Substitutions in a nanobody against a bacterial DUF2829 protein

The target is a bacterial DUF2829 domain-containing protein, possibly just one domain of it.

Target sequence: MKYQVVLRGENFQLMSEGKVKNLGFFTTRWVKAESVEDAEQQAVALIKRDDFLIAMMVDQPTLQPMIYLEEIAVAKWWKRVGGKGYSFWEMEPDAVAK

Starting nanobody: QVQLVETGGGLVQPGGSLRLSCTASGFTFSSSWMYWVRQAPGKGLEWLSEISPSGSYISYADSVKGRFTISRDNAKNTLYLQMNSLQPDDTAVYFCAKAKIGVPFYGPNFDYWGQGTQVTVSS

Predicted complex (target, then binder):
């Protein structure tokens, strides 16, 4: 089956215009898989290998970037497969001060 | 509290077999990705295998592929590792591990492991 997998990234510290920004993102991958679990694993692996994302990531991060499954569904046959783009937002500073 | 208890280790001759068991409690086992890892004397942790919650996705490290088989019984909250064709280099403490809710970009994606079970392969 083809699955539409929406992933949410958090704590991705990316170099943009000479500045490090702590970003979250949403991104979507379409994968052929035998189960929801297989589809999630494949989609996460695609993000972890994405040269576009890796190229912007800082060399010495101070936060652990995390990937979460946001949504997953069997893709409908009439639905156009989208691009591999990322919808970024700047994460608010963590208010957990010591 | 999450608890993972490994059993089934022991002393075995080269070429022998062992079956490890991992009994889980304190979480919904049937909803969790599970892993086997090992630590040889004086070495770091080595990832060996993973299995999806339903058992529909399984993968192995190259070092054990074809010799080791991961499986799970969700009704018994138990994870298994069948180890065949054991060699002295397989001597290690073996741990089962439970996945994190999210997936870290760096490092291992598991939260907890038990006390481990010793496997010794020696003639």
């Amino acid at each position: 089956m083809k699955y539409q997998v929406v992933l949410r990234g958090e704590n991705f510290q990316l170099m943009s215009e000479g500045k490090v920004k702590n970003l979250g993102f949403f991104t979507t991958r379409w994968v052929k898989a035998e189960s929801v679990e297989d589809a999630e694993q494949q989609a996460v692996a695609l993000i972890k290998r994405d040269d576009f994302l890796i190229a912007m990531m800082v060399d010495q991060p101070t936060l652990q970037p995390m990937i979460y499954l946001e949504e997953i569904a069997v893709a409908k046959w009439w639905k156009r497969v989208g691009g591999k783009g990322y919808s970024f937002w700047e994460m608010e500073p963590d208010a957990v001060a010591k | 509290q999450v608890q993972l208890v490994e059993t089934g280790g022991g002393l075995v001759q080269p070429g022998g077999s062992l079956r490890l068991s991992c009994t889980a409690s304190g979480f919904t086992f049937s909803s969790s990705w599970m892993y086997w890892v090992r630590q040889a004397p004086g070495k770091g942790l080595e990832w060996l295998s993973e299995i999806s919650p339903s058992g529909s996705y399984i993968s192995y490290a190259d070092s054990v592929k074809g010799r080791f088989t991961i499986s799970r019984d969700n009704a018994k909250n138990t994870l298994y590792l069948q180890m065949n064709s054991l060699q002295p280099d397989d001597t290690a403490v073996y741990f089962c591990a439970k996945a994190k809710i999210g997936v870290p970009f760096y490092g291992p994606n598991f939260d907890y492991w038990g006390q481990g079970t010793q496997v010794t392969v020696s003639s």

The site combines a helical surface with a strand and neighbouring loops. Initially, the binder's CDR1 and CDR2 sit near target E37 and Q41, while CDR3 hydrogen-bonds to the backbone of target P65 and I67. Numbering is sequential along each chain, without an antibody scheme, and residues belong to the binder unless marked as the target's.

All structures and outcomes here are computed predictions, and real binding may differ. Each trial modifies the best design so far, called the template, and is compared with it.

1. Problem: What does S52K do in CDR2? Solution: The predicted effect is negative, so the template stands. S52 rests against target E37 and hydrogen-bonds to it, whereas the lysine variant cannot be placed reliably. Although lysine could complement the acid, its length probably suits this close approach poorly.

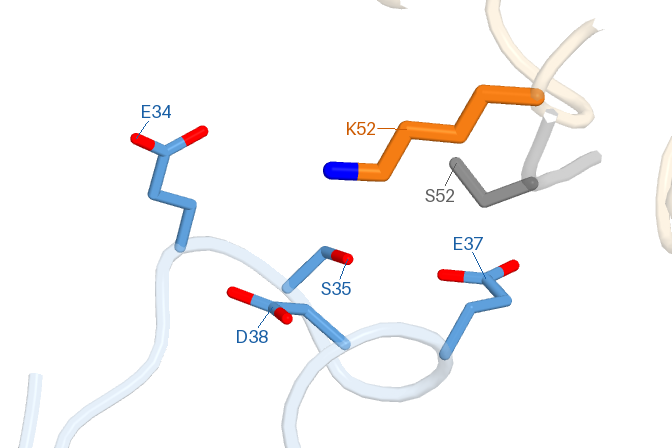
S52K near target S35, E37 and D38, with the old side chain gray, the new one orange and target residues blue. Only one of the repeated predictions is pictured each time, with dashes for its possible hydrogen bonds; the discussion ignores those that don't recur across predictions.

2. Problem: How do S56E in CDR2 and F105Q and Y106L in CDR3 fare? Solution: Their predicted effect is negative, and they are dropped. S56 hydrogen-bonds to target S35 and E37, F105 nestles among target F12, K48, M57 and P65, and Y106 lies against target M57, Q64 and P65. The variant has no dependable pose. Charge repulsion or lost aromatic packing could be responsible.

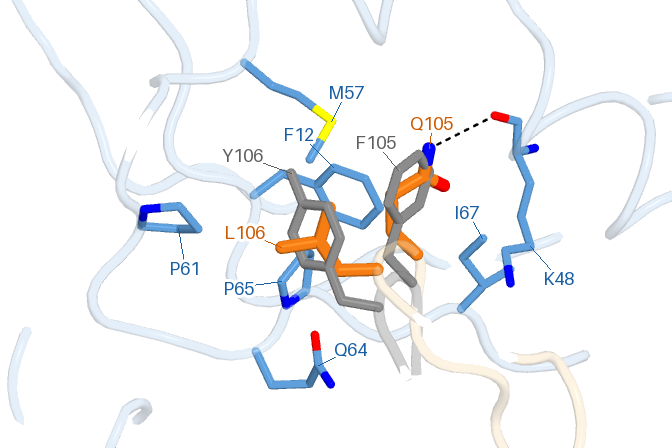
F105Q and Y106L with target F12, K48, M57 and P65.

3. Problem: What follows from E50Q in CDR2 with V103F in CDR3? Solution: The predicted effect is positive, and both enter the template. Position 50 only grazes target Q41 either way. F103 keeps valine's contact with target V44 and its backbone hydrogen bond to target I67, while also reaching target E40. The extra packing may help in this pose, though neither substitution is tested alone.

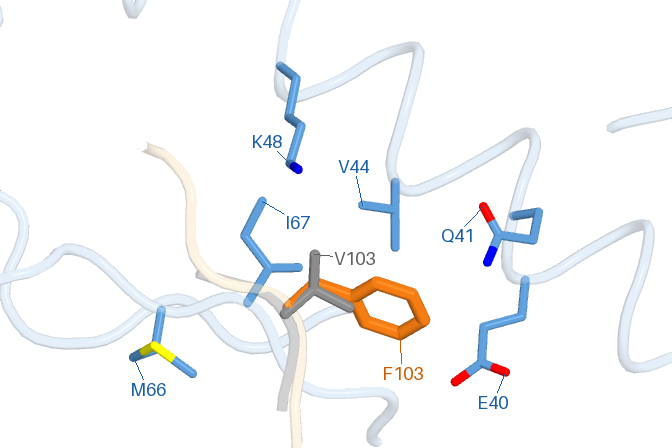
V103F beside target E40, V44 and I67.

4. Problem: How does A99P in CDR3 change things? Solution: Its predicted effect is strongly negative, and alanine stays. A99 makes no consistent target contact, yet the proline variant has no credible placement. Direct contacts do not explain this. Proline restricts the backbone and removes an amide hydrogen, so it may distort the loop.

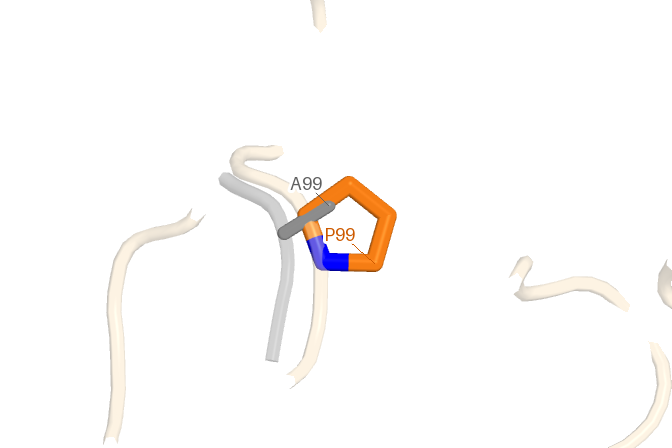
A99P, with no target residue near enough to draw.

5. Problem: What comes of Q50E with I101R in CDR3? Solution: The predicted effect is neutral, leaving the template unchanged. Position 50 still skims target Q41, and arginine, like isoleucine, only brushes target M66 and Y68. Such marginal contacts may explain why both changes in charge are tolerated.

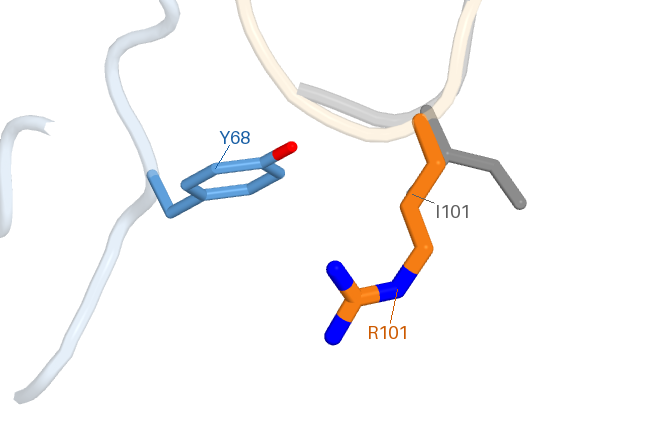
I101R beside target Y68.

6. Problem: What does Y106F do alone? Solution: It is predicted to be neutral, and tyrosine remains. Both rings lie against target M57 and P65, with the backbone hydrogen-bonded to target Q64, and phenylalanine also meets target P61. The tyrosine hydroxyl therefore seems dispensable against this loop.

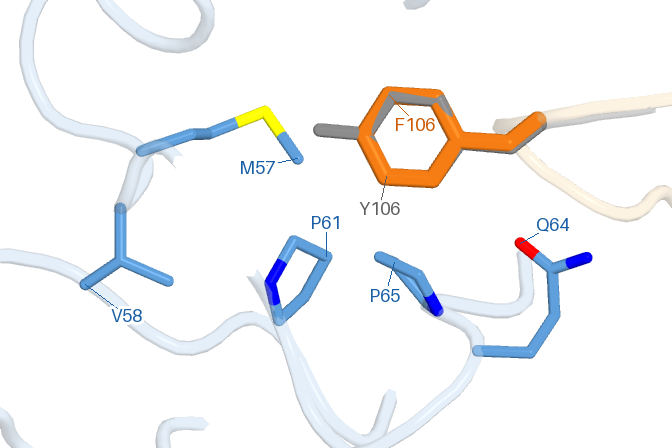
Y106F with target M57, P61, Q64 and P65.

7. Problem: How does S52G fare? Solution: The predicted effect is negative, so serine is kept. Glycine gives up the packing and hydrogen bond with target E37. Nearby, S54 loses its bonds to the same residue, and S56 its bond to target S35. S52 appears to organize a polar network, perhaps also by keeping CDR2 less flexible than glycine does.

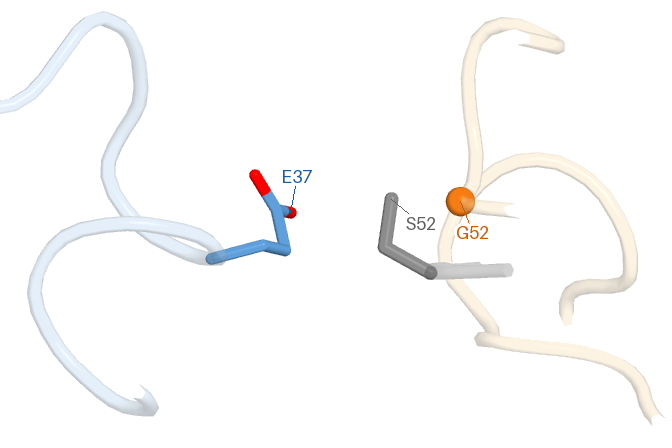
S52G beside target E37.

8. Problem: What happens with Q50E and Y57F, both in CDR2? Solution: A neutral predicted effect leaves the template in place. Y57 leans on target E37, D38 and Q41, of which phenylalanine retains only the aspartate. Position 50 remains at the fringe of target Q41. The wider reach of tyrosine apparently adds little here.

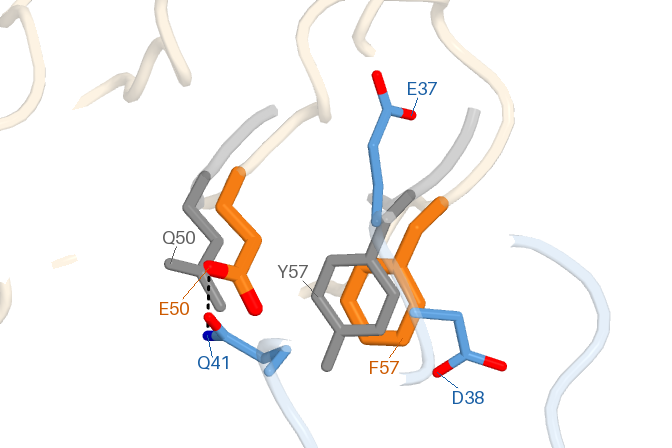
Y57F and Q50E with target E37, D38 and Q41.

9. Problem: What is the result of W33F in CDR1? Solution: The predicted effect is neutral, and tryptophan stays. The smaller ring still covers target E37 and Q41. A hydrogen bond from S52 and one from the S54 backbone to target E37 disappear, while F103 gains packing against target I67. These changes may offset each other.

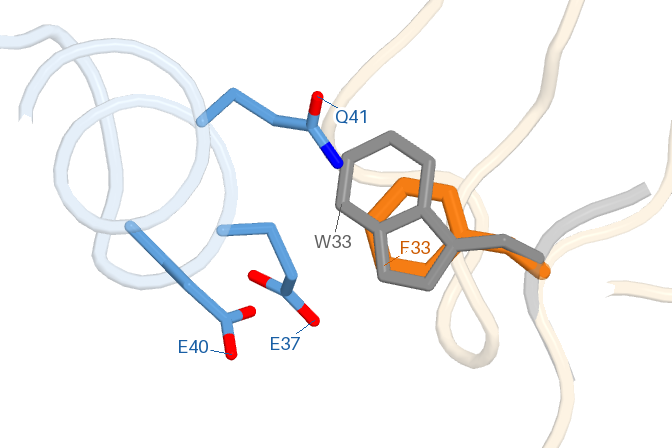
W33F beside target E37, E40 and Q41.

10. Problem: How do I101F and Y106F behave together? Solution: Their predicted effect is neutral, and neither is adopted. F101 settles against target Y68, which isoleucine only brushes, and F106 again adds target P61 to its contacts. Additional nonpolar contact does not automatically improve a design.

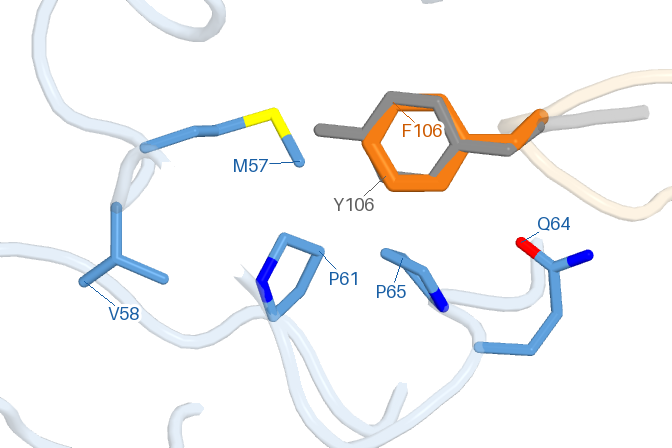
Y106F near target M57, V58, P61 and P65.

11. Problem: What about I101F, F103V and Y106F? Solution: The predicted effect is strongly negative, and the set is discarded. No reliable pose emerges. Only F103V distinguishes this variant from trial 10, so it accounts for the drop in this background. The ring's packing against target E40 and V44 may steady this particular arrangement.

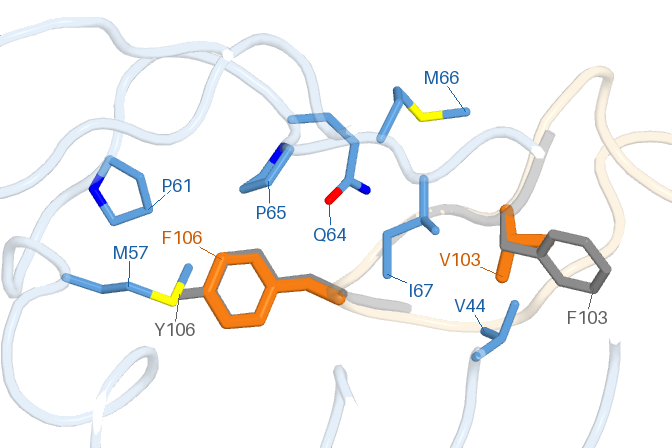
F103V and Y106F with target V44, M57, P65 and I67.

12. Problem: What does G102M do in CDR3? Solution: It has a large negative predicted effect, so glycine remains. G102 passes lightly over target M66, I67 and Y68, and the methionine variant cannot be positioned with confidence. A side chain may crowd this strand, or the loop may need backbone angles that favor glycine.

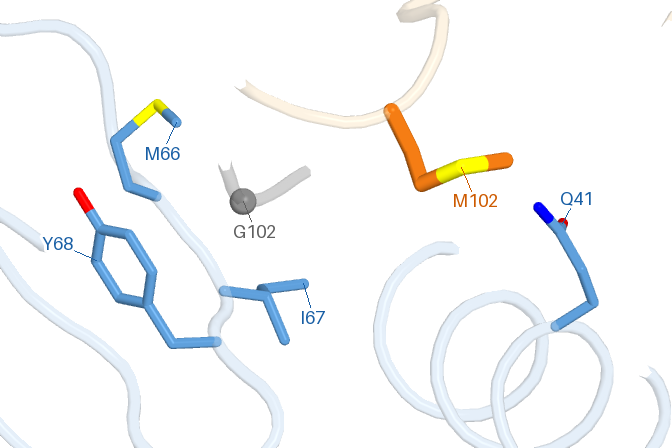
G102M laid onto the template's pose, with target M66, I67 and Y68.

13. Problem: How does Q50E combine with A99P? Solution: The predicted effect is negative, and the template holds. E50 loses glutamine's faint contact with target Q41, and position 99 stays off the target. Y106 gains packing against target Q64, but S52 and the S54 backbone let go of target E37. Given trial 4, proline is the likelier cause, presumably acting indirectly.

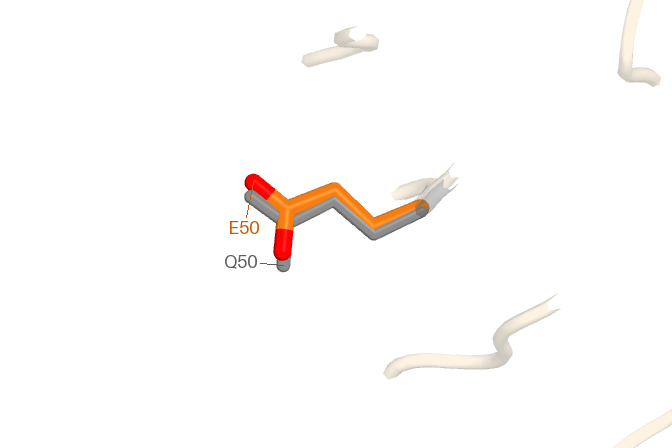
Q50E with the old binder laid onto the new pose and no target residue near enough to draw.

14. Problem: What results from Q50E, I101F and Y106Q? Solution: The predicted effect is positive, making this the new template. The pose shifts, and E50 forms a salt bridge with target K48. F101 only grazes target M66 and Y68, while Q106 keeps target P65 but releases target M57 and Q64. W33 leaves target E37 and gains target V44 and K48, and S52 switches its hydrogen bond to target Q41. Losing the ring at 106 may permit this move along the helix, but no substitution is isolated.

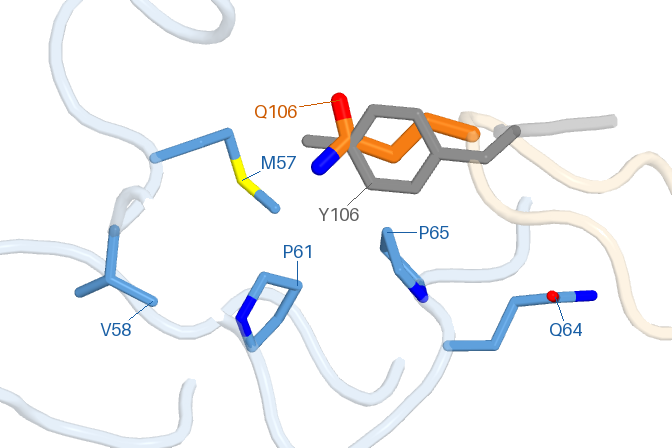
Y106Q with target M57, P61, Q64 and P65.

15. Problem: How do S54Q in CDR2 and F101W and P108Q in CDR3 fare? Solution: Their predicted effect is strongly negative, and none is kept. In the template, S54 hydrogen-bonds to target Q41 through both side chain and backbone, while F101 and P108 lightly touch the target's strand and loop, respectively. The variant's placement is uncertain. Broken hydrogen bonds, added bulk or a loosened CDR3 could each contribute.

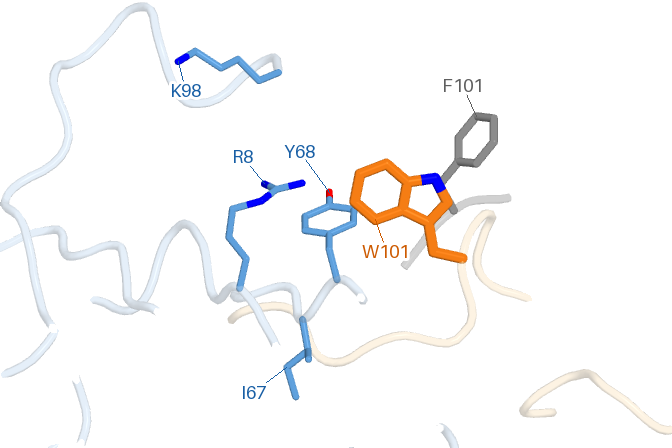
F101W laid onto the template's pose, with target R8, I67, Y68 and K98.

16. Problem: What follows from S56I with P104D and N109T in CDR3? Solution: A large negative predicted effect rules them out. S56 only skirts target Q41 and R49, but P104 rests on target M66 and its backbone bonds to target K48, while the N109 backbone bonds to target Q64. No trustworthy pose remains. Placing a charge against methionine is a plausible cost, although the three substitutions cannot be separated.

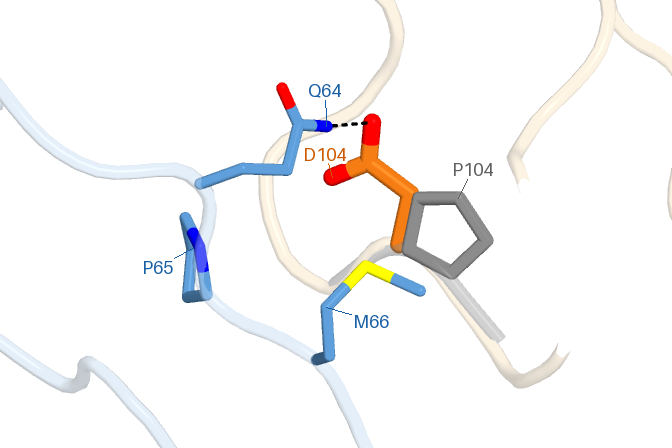
P104D beside target Q64, P65 and M66.

17. Problem: What does F103V do in the current template? Solution: The predicted effect is positive, and valine is carried forward. It gives up the ring's packing against target E40 and I67 but keeps target V44 and the backbone bond to target I67. F105 gains a backbone hydrogen bond to target K48. The contrast with trial 11 suggests that the preferred size depends on context, with valine perhaps letting CDR3 seat better in the shifted pose.

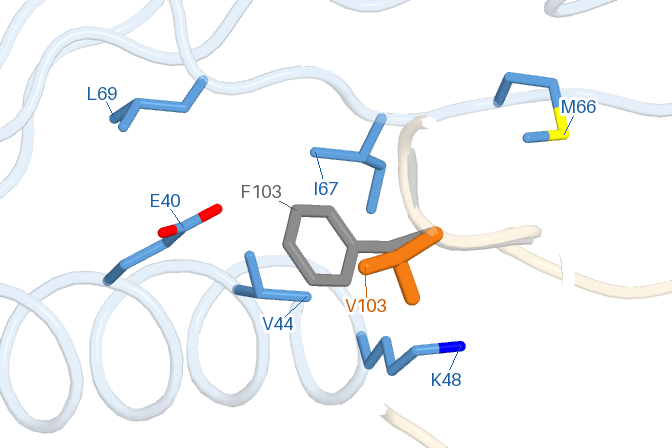
F103V with target E40, V44, K48 and I67.

18. Problem: How does A99K fare? Solution: The predicted effect is strongly negative, so alanine is retained. A99 now just reaches target M66, and the lysine variant has no convincing pose. A long, charged side chain may crowd that methionine or disturb the base of CDR3, as proline may also do.

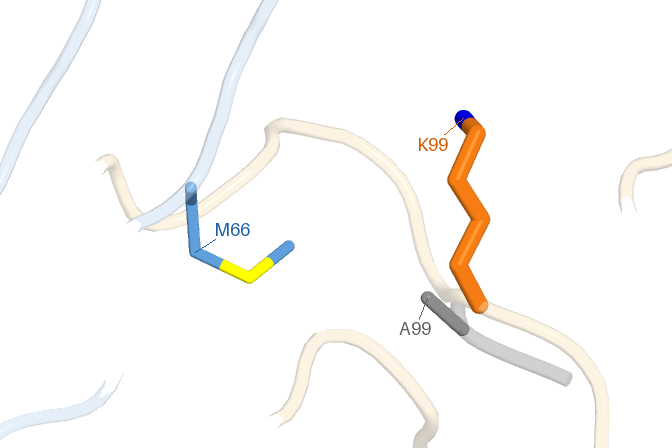
A99K laid onto the template's pose, beside target M66.

The best design overall comes from trial 17: QVQLVETGGGLVQPGGSLRLSCTASGFTFSSSWMYWVRQAPGKGLEWLSEISPSGSYISYADSVKGRFTISRDNAKNTLYLQMNSLQPDDTAVYFCAKAKFGVPFQGPNFDYWGQGTQVTVSS

It is predicted to be far better than the start, with a confidently modelled interface. Because positions 50 and 103 return to their original residues, it differs only by I101F and Y106Q.

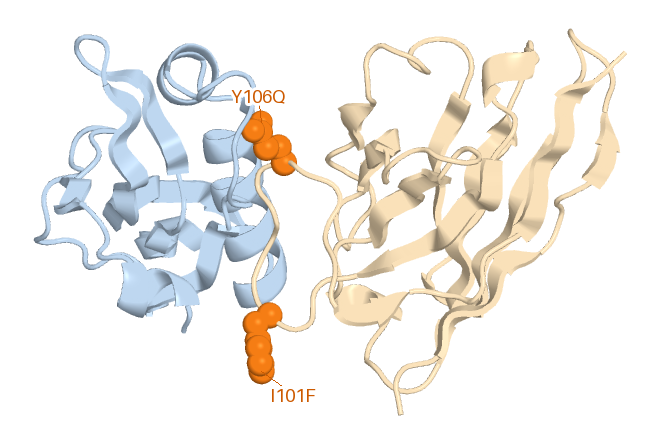
The final complex, with the target pale blue, the binder pale orange and side chains that differ from the start as orange spheres.

The predictions favor a binder whose CDR3 pairs with the backbone of target P65 and I67 and presents nonpolar side chains. V103 meets target V44, P104 covers target M66, and the F105 ring sits among target F12, I47, K48, L53, P65 and I67. The better size at 103 depends on the background, with valine preferred in the final pose. Phenylalanine at 101 and glutamine at 106 are favored as a pair, their separate shares unknown.

Along the helix, the modelled interface uses an aromatic residue at 33, an acid at 50 facing target K48, and small hydrogen-bonding serines at 52 and 54 facing target Q41. Y57 spreads across target A45, K48 and R49.

The predictions disfavor lysine or glycine at 52, proline or lysine at 99, and methionine at 102, suggesting that A99 and G102 should stay small despite their scant contacts. Polar replacements at 104 and 105 also look risky, though that evidence comes only from combined substitutions.